Mutations in a minibinder against the flagellar protein FliJ

Target, flagellar FliJ: MKANASLQTLVDLSQNKVDDAARHLQELRTERDAAHSQLDMLQTYRQDYAQRLLNVGQTGVTMANYHNFRRFIVTLDQAISQQNSVIQALEEKMEQGRQLWYGHLQRLKAYETLIDRRLQTQQVQQQRMEQRNSDEIAARLFTRSQTAY

Starting binder, 86 residues: MTRKEKLAEMLRALRKAVRISKRTKLSPRARRELILLLVPFLNYLFNAMLDAESSGDDPEETEFYSEIFEIAQEKFQEVLRTKGRR

This is the structural model for those sequences.
């Protein structure tokens, strides 16, 4: 029937939108995970340099190098702050992507429910037609048997 | 090739990468990848500067690493200030 073909087209289109949204979410997740790995690396350097700063103060390092030491730590803190902002923005995008994915998924489920309901109705109608045909054949055979007699 | 020659070559490549990043307005992902490249380089330069100072044998070597570190750190700060694409 043309109506079944139209519903199948809507299922196919909706499935494609679910798949596209899922792919986008996976891309964002990969990007977020990479940003977290980068943050961990920056924090590791920062912790190492905090420990080294204590040792530098004991060695009598020149004032010029002490200033460069402090500037590098400030540079790391700035990069850490910016990386945290990047991660926050990615998490916001992931939330938006998850909402979009849910919307497409709910539409897909609705179309699948409509197709299932139509198939059940067709099955019931087919069974009723087969029962009527069987009853009609039996009635004709019964009628022929009586007249032969 | 000497250690100083290798470091000078690395600095030239880094300056080129930073210059390209400023002209092209990096995506957020590309900007993060540049930060990952710059931080290990800065870390190496800083350790070389500290090693040269601790030895005390060559004040010109100490000053050389300090100058290179300051240049590299300035370029790194330029990347941080440039925000990139939205």
């Amino acid at each position: 029937m043309k109506a079944n073909a139209s519903l199948q087209t809507l299922v196919d289109l909706s499935q494609n939108k679910v798949d596209d949204a899922a792919r986008h979410l996976q891309e964002l997740r990969t990007e977020r995970d990479a940003a977290h790995s980068q943050l961990d690396m920056l924090q590791t350097y920062r912790q190492d340099y905090a420990q080294r700063l204590l040792n530098v103060g004991q060695t009598g390092v020149t004032m010029a190098n002490y200033h460069n030491f402090r500037r590098f730590i400030v540079t790391l803190d700035q990069a850490i702050s910016q990386q945290n902002s990047v991660i926050q923005a990615l998490e916001e995008k992931m939330e938006q992507g998850r909402q979009l994915w849910y919307g497409h998924l709910q539409r897909l489920k609705a179309y699948e429910t409509l197709i299932d309901r139509r198939l059940q109705t067709q099955q019931v109608q087919q069974q009723r037609m087969e029962q009527r045909n069987s009853d009609e054949i039996a009635a004709r055979l019964f009628t022929r048997s009586q007249t032969a007699y | 090739m000497t250690r100083k020659e290798k470091l000078a070559e690395m600095l030239r490549a880094l300056r080129k990468a930073v210059r390209i990043s400023k002209r092209t307005k990096l995506s957020p992902r590309a900007r993060r990848e540049l930060i990952l490249l710059l931080v290990p380089f800065l870390n190496y330069l800083f350790n070389a500067m500290l090693d040269a100072e601790s030895s005390g044998d060559d004040p010109e070597e100490t000053e050389f690493y300090s100058e290179i570190f300051e240049i590299a750190q300035e370029k790194f700060q330029e990347v941080l200030r440039t925000k990139g694409r939205r």

The site is a largely helical face of FliJ, where the aromatic residues Tyr45, Tyr49, Phe69 and Phe72 lie among polar ones such as Gln38, Arg52, Thr75 and Gln82. The binder meets it with helices 2 and 3. All structures and binding outcomes here are computed, not measured. Each candidate is made from the best design so far, called the template, and compared with it.

1. Q: Would you expect R32K, N43S and E70K together to help the binder engage FliJ? A: No, they are predicted to hinder engagement. In the template, Arg32 and Glu70 form salt bridges with target Glu31 and Arg71, while binder Asn43 hydrogen-bonds to target Tyr49. The candidate cannot be placed reliably, and no single mutation can be blamed.

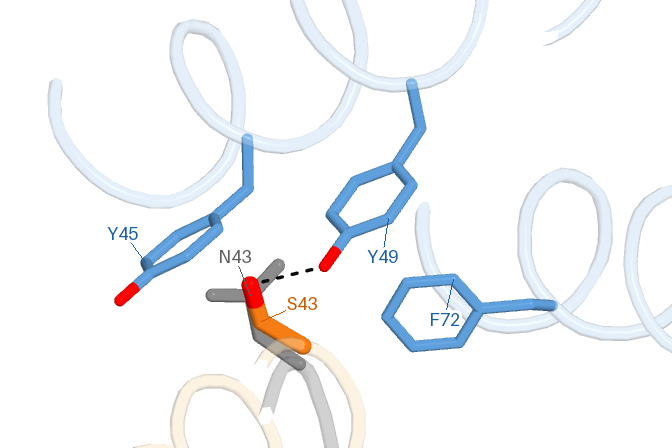
N43S near target Tyr45, Tyr49 and Phe72, with the old side chain gray, the new one orange and target residues blue. Only one of the repeated predictions is pictured each time, with dashes for its possible hydrogen bonds; the discussion ignores those that don't recur across predictions.

2. Q: Could you say whether M49S with F69L is favourable for binding? A: It is predicted to be neutral, so the template stays. Binder Met49 rests against target Asn65 and Asn68, whereas serine hydrogen-bonds to Asn65. Leucine at binder position 69 keeps target Asn68 but loses Phe72. The gains and losses may cancel.

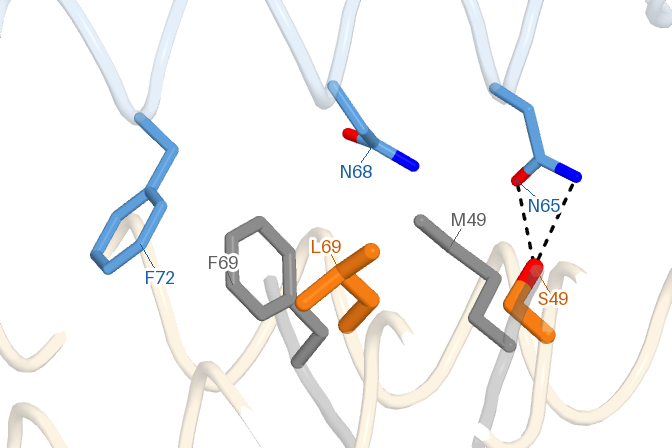
M49S and F69L near target Asn65, Asn68 and Phe72.

3. Q: R32S would impair recognition of the target. True? A: Not true; predicted recognition stays steady. Binder Arg32, on helix 2, gives up its salt bridge to target Glu31, and the serine hydrogen-bonds to target Gln83. That bridge appears dispensable.

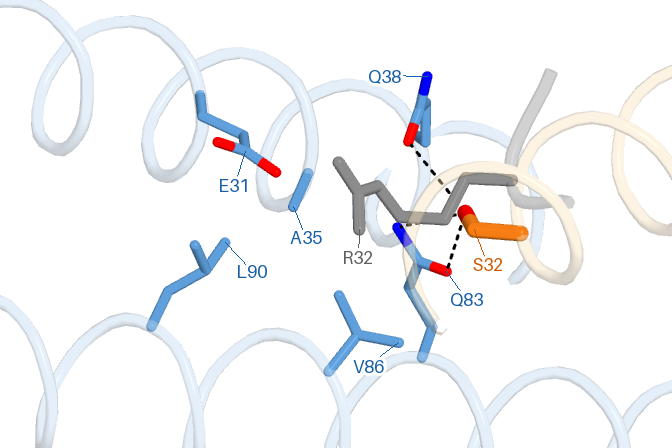
R32S near target Glu31, Gln83 and Val86.

4. Q: What is the expected affinity change for F46Y with F76W? A: A decrease. Binder Phe46 lies against target Tyr49, Asn68 and Phe69, and binder Phe76 against target Thr75 and Ala79. An added hydroxyl or a larger ring may fit poorly, but there is no dependable model of the complex to show which.

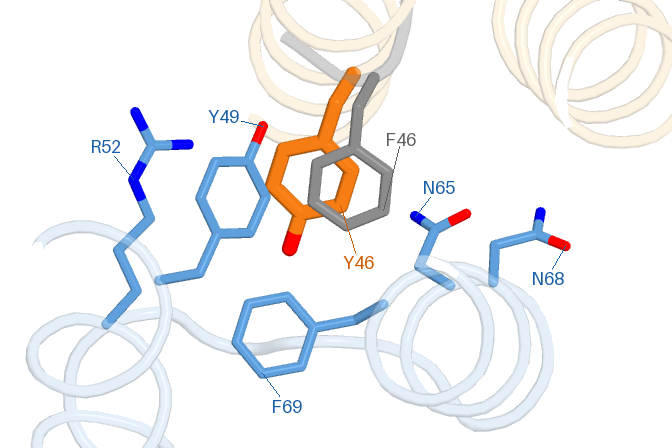
F46Y near target Tyr49, Asn68 and Phe69.

5. Q: Is F69L alone an improvement over the template? A: No, predicted binding is on par. This helix 3 position again keeps target Asn68 and loses Phe72. Binder Phe46 now reaches that target ring, which may compensate for the smaller side chain.

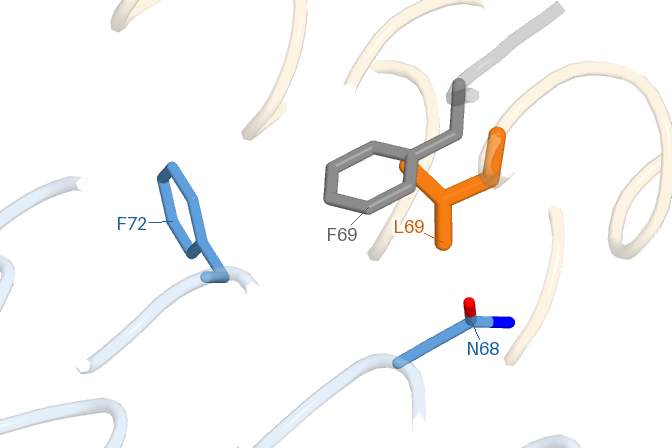
F69L near target Asn68 and Phe72.

6. Q: Would you expect N47K, F69N and Q77K to help engagement? A: No, they are expected to hinder it, and the binder's placement becomes uncertain. Binder Asn47 hydrogen-bonds to target Arg52, which could repel a lysine. The other mutations put at risk binder Phe69's packing against target Phe72 and binder Gln77's hydrogen bonds to target Thr75 and Gln78.

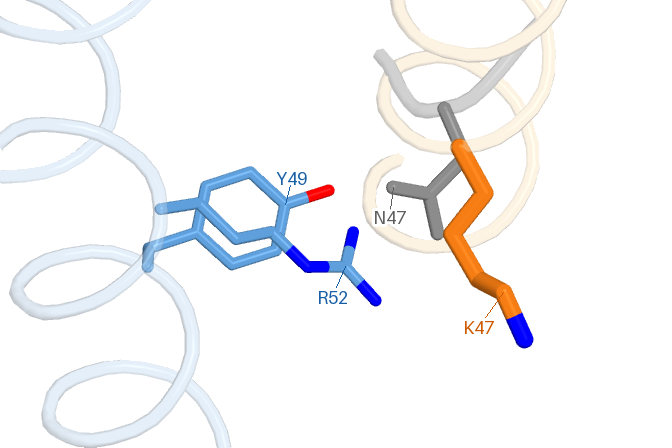
N47K near target Tyr49 and Arg52.

7. Q: Is L36F with E53D a favourable change? A: It is predicted to be neither favourable nor harmful. On helix 2, phenylalanine covers target Gln38 and Met41 just as leucine does. The shorter Asp53 of the binder loses target Val61 but still hydrogen-bonds to Thr62 and Asn65, so both replacements seem to do much the same job.

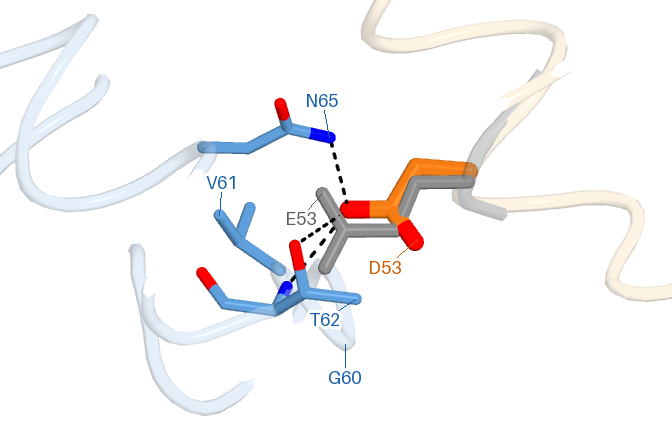
E53D near target Val61, Thr62 and Asn65.

8. Q: Combining R32S, N47M and F69H would impair recognition. True? A: True, by prediction, and no clear binding arrangement emerges. R32S is neutral alone, which casts suspicion on the others or the combination. Methionine cannot reproduce binder Asn47's hydrogen bond to target Arg52, and histidine offers target Phe72 a more polar ring.

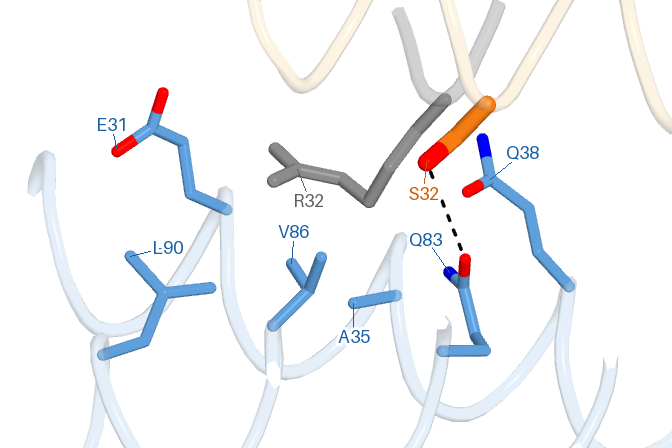
R32S near target Glu31, Gln38 and Val86.

9. Q: What affinity change is expected for N47E? A: None to speak of. Binder Asn47 hydrogen-bonds to target Arg52, while the longer glutamate only grazes that residue and Tyr49. An opposite charge nearby does not guarantee a salt bridge.

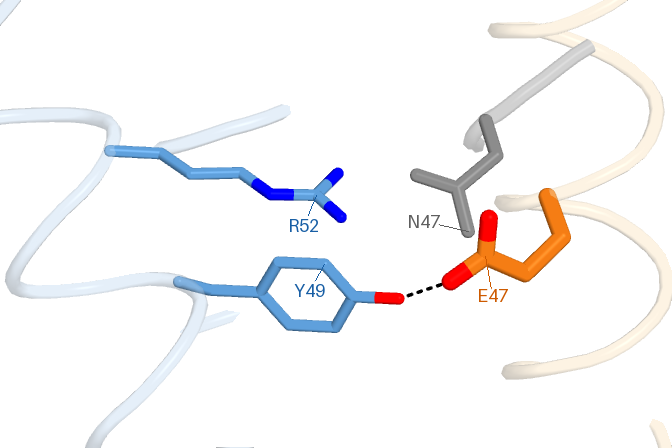
N47E near target Tyr49 and Arg52.

10. Q: Is R32D an improvement over the template? A: Yes, a predicted improvement, and it becomes the template. Binder position 32 leaves target Glu31 and Val86 to settle against Gln38, with a backbone hydrogen bond. Binder Val39, Pro40 and Phe46 gain contact with target Leu76, Tyr45 and Arg52, respectively. Since serine also removes the salt bridge without benefit, aspartate may help by letting helix 2 sit better.

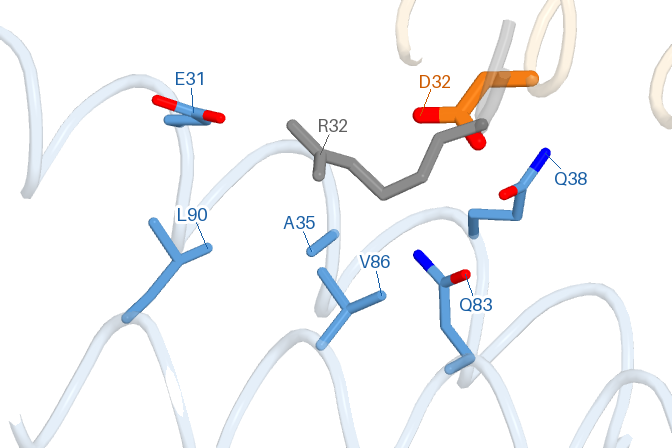
R32D near target Glu31, Gln38 and Val86.

11. Q: Would you expect Q77N to help the binder engage FliJ? A: No, it is predicted to hinder engagement severely. Binder Gln77, on helix 3, both touches and hydrogen-bonds to target Thr75. Asparagine has the same amide on a chain one carbon shorter, so lost reach is a likely cause, although the new contacts cannot be established.

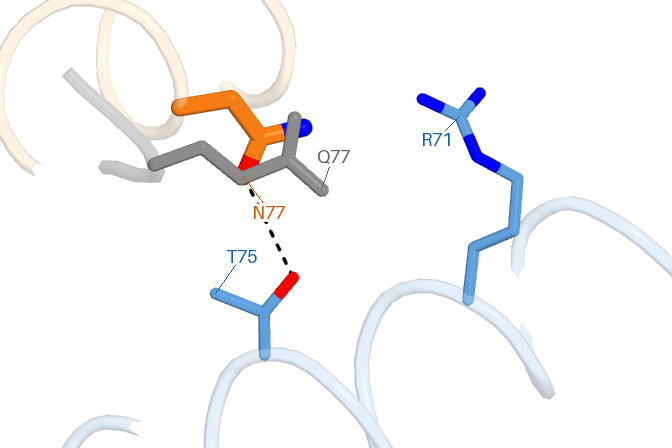
Q77N near target Arg71 and Thr75.

12. Q: Could you say whether F69Q with F76H is favourable? A: It is strongly unfavourable in the prediction, with no trustworthy placement. Binder Phe69 covers target Asn68 and Phe72, and binder Phe76 spans target Phe72, Thr75, Leu76 and Ala79. Making both more polar probably erodes the hydrophobic face of helix 3.

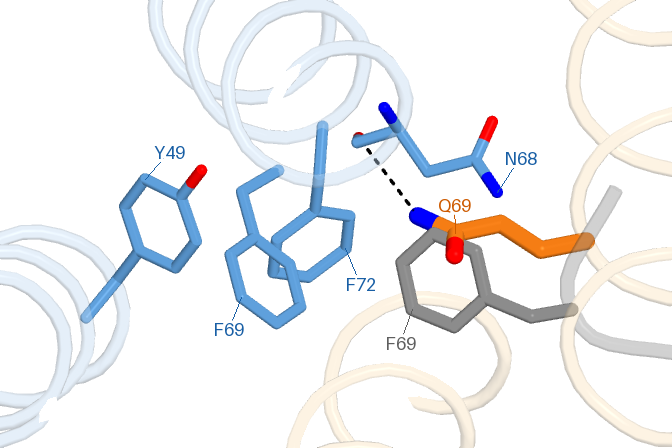
F69Q near target Asn68, Phe69 and Phe72.

13. Q: E53P would impair recognition. True? A: True, predicted recognition is greatly impaired. Binder Glu53 touches target Val61 and hydrogen-bonds to Thr62 and Asn65. Unlike the aspartate tolerated earlier, proline has no carboxylate for those bonds, and it may also distort helix 2. Where this candidate would sit is unresolved.

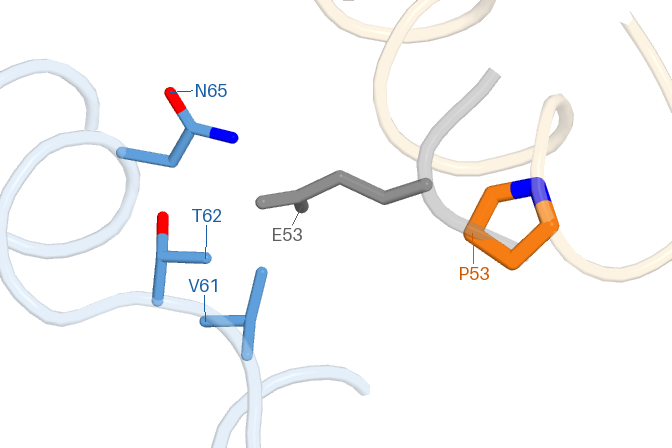
E53P near target Val61, Thr62 and Asn65.

14. Q: What is the expected affinity change for L42I with S66G? A: An increase, and both mutations enter the template. Binder Ile42 meets target Phe72 as leucine does, while glycine drops binder Ser66's hydrogen bond to target Asn65. Binder Phe46 gains target Leu53, and binder Gln73 shifts its hydrogen bond from the backbone of target Arg71 to that of Phe72. Some packing is lost elsewhere, so the contacts do not clearly explain the gain.

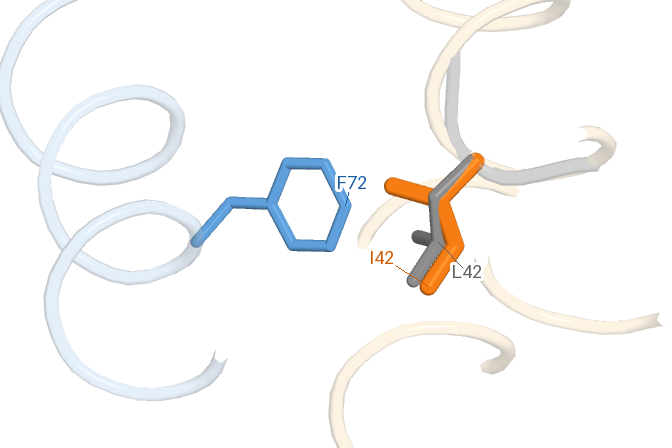
L42I near target Phe72.

15. Q: Is N47D with Q73D an improvement over the template? A: No, it is predicted to be a large step backward. Binder Asp47 turns a hydrogen bond with target Arg52 into a salt bridge. Binder Asp73 pairs with target Arg71 and hydrogen-bonds to Thr75, but loses glutamine's packing and its bond to the target Phe72 backbone. Those losses, or the cost of stripping water from the charges, may outweigh the new bridges.

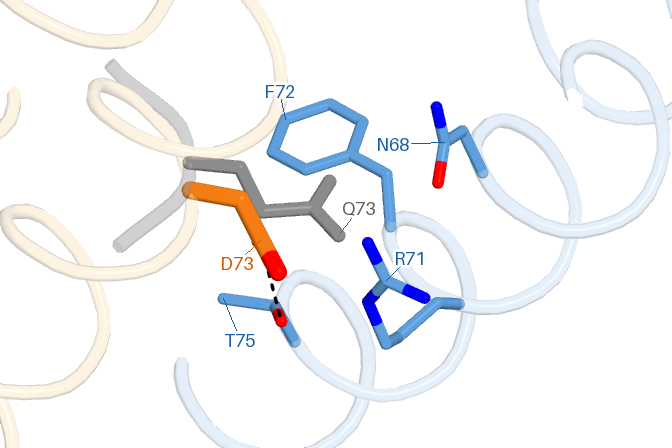
Q73D near target Arg71, Phe72 and Thr75.

16. Q: Would you expect D32E, I35Y and Q77M to help engagement? A: No, predicted engagement is far poorer, with no settled position for the binder. The mutations lengthen binder Asp32 beside target Gln38, add bulk where binder Ile35 just brushes target Gln38 and Leu42, and remove the amide that bonds to target Thr75. Any of these could contribute.

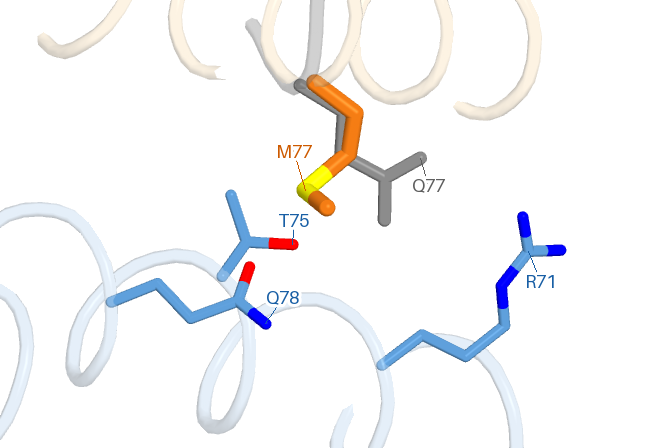
Q77M near target Arg71, Thr75 and Gln78.

17. Q: Are N43P, D51V and L80R favourable together? A: No, they are computed to be very unfavourable, and their contacts are uncertain. Proline may disrupt helix 2 where binder Asn43 meets target Tyr45. Arginine brings charge where binder Leu80 nestles among target Thr75, Gln78, Ala79 and Gln82. Binder Asp51 has no consistent target contact to lose.

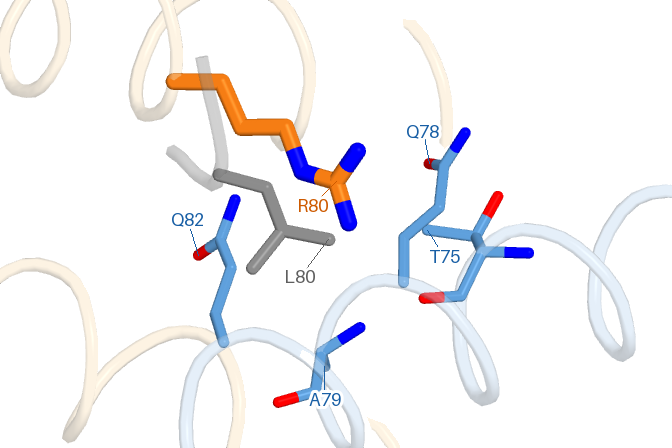
L80R, laid onto the template's pose, near target Thr75, Gln78, Ala79 and Gln82.

18. Q: R31T, I42F and F76G would impair recognition. True? A: True, the predicted impairment is large, and no reliable complex results. Threonine may be too short to keep binder Arg31's hydrogen bond to target Gln82, and a ring at binder position 42 may crowd target Phe72. Glycine removes the side chain covering target Phe72, Thr75, Leu76 and Ala79. These effects cannot be separated.

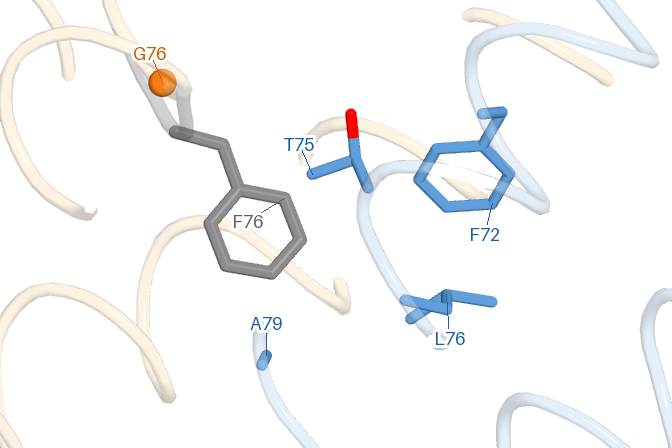
F76G near target Phe72, Thr75, Leu76 and Ala79.

19. Q: What affinity change is expected for P40K, M49I and P59K? A: An increase, and all are kept. Binder positions 40 and 49 still touch target Tyr45 and Phe69, respectively, and position 59 has no lasting target contact before or after. Binder Leu36 regains target Gln38, while binder Glu70 loses target Asn68. These shifts explain little; replacing prolines may steady the helices, but no mutation is tested alone.

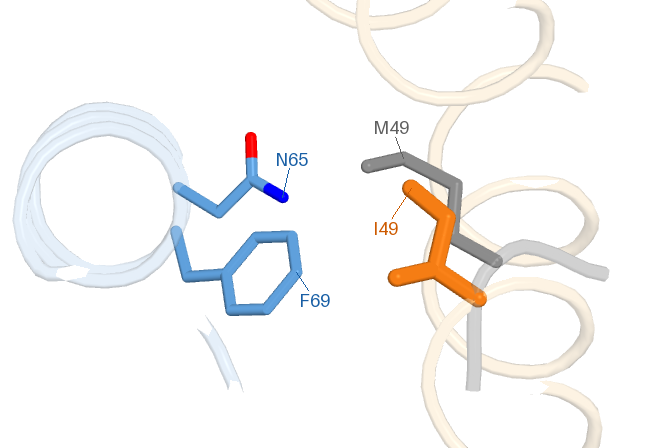
M49I near target Asn65 and Phe69.

The best design is candidate 19, which carries R32D, P40K, L42I, M49I, P59K and S66G. It is predicted to bind far better than the starting binder, and its interface is modelled with confidence.

Final sequence: MTRKEKLAEMLRALRKAVRISKRTKLSPRARDELILLLVKFINYLFNAILDAESSGDDKEETEFYGEIFEIAQEKFQEVLRTKGRR

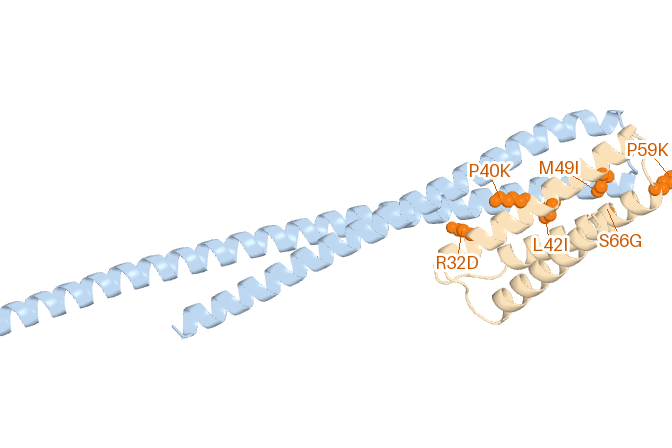
The final complex, with the target pale blue, the binder pale orange and side chains that differ from the start as orange spheres.

The predictions favor a binder with a hydrophobic face across helices 2 and 3. On helix 2, Phe46 lies among target Tyr49, Arg52, Leu53, Val56 and Phe69, supported by aliphatic side chains at binder positions 36, 39, 42, 49 and 50. On helix 3, Phe76 and Leu80 cover the target from Phe72 to Gln82. Binder position 69 accepts phenylalanine or leucine, whereas polar replacements appear only in poorer combinations.

Around that face, the predictions favor polar groups of suitable length: aspartate at binder position 32 beside target Gln38, and glutamine at 77 reaching target Thr75. The best design also keeps Arg31, Asn47 and Gln73, which hydrogen-bond to target Gln82, Arg52 and the Phe72 backbone. Either acidic residue appears acceptable at binder position 53.

The predictions argue against shortening binder Gln77 or introducing proline into helix 2. Less certainly, because the mutations come in groups, they disfavor replacing binder Phe46, Gln73, Phe76 or Leu80. They give no encouragement to trading close packing for extra salt bridges.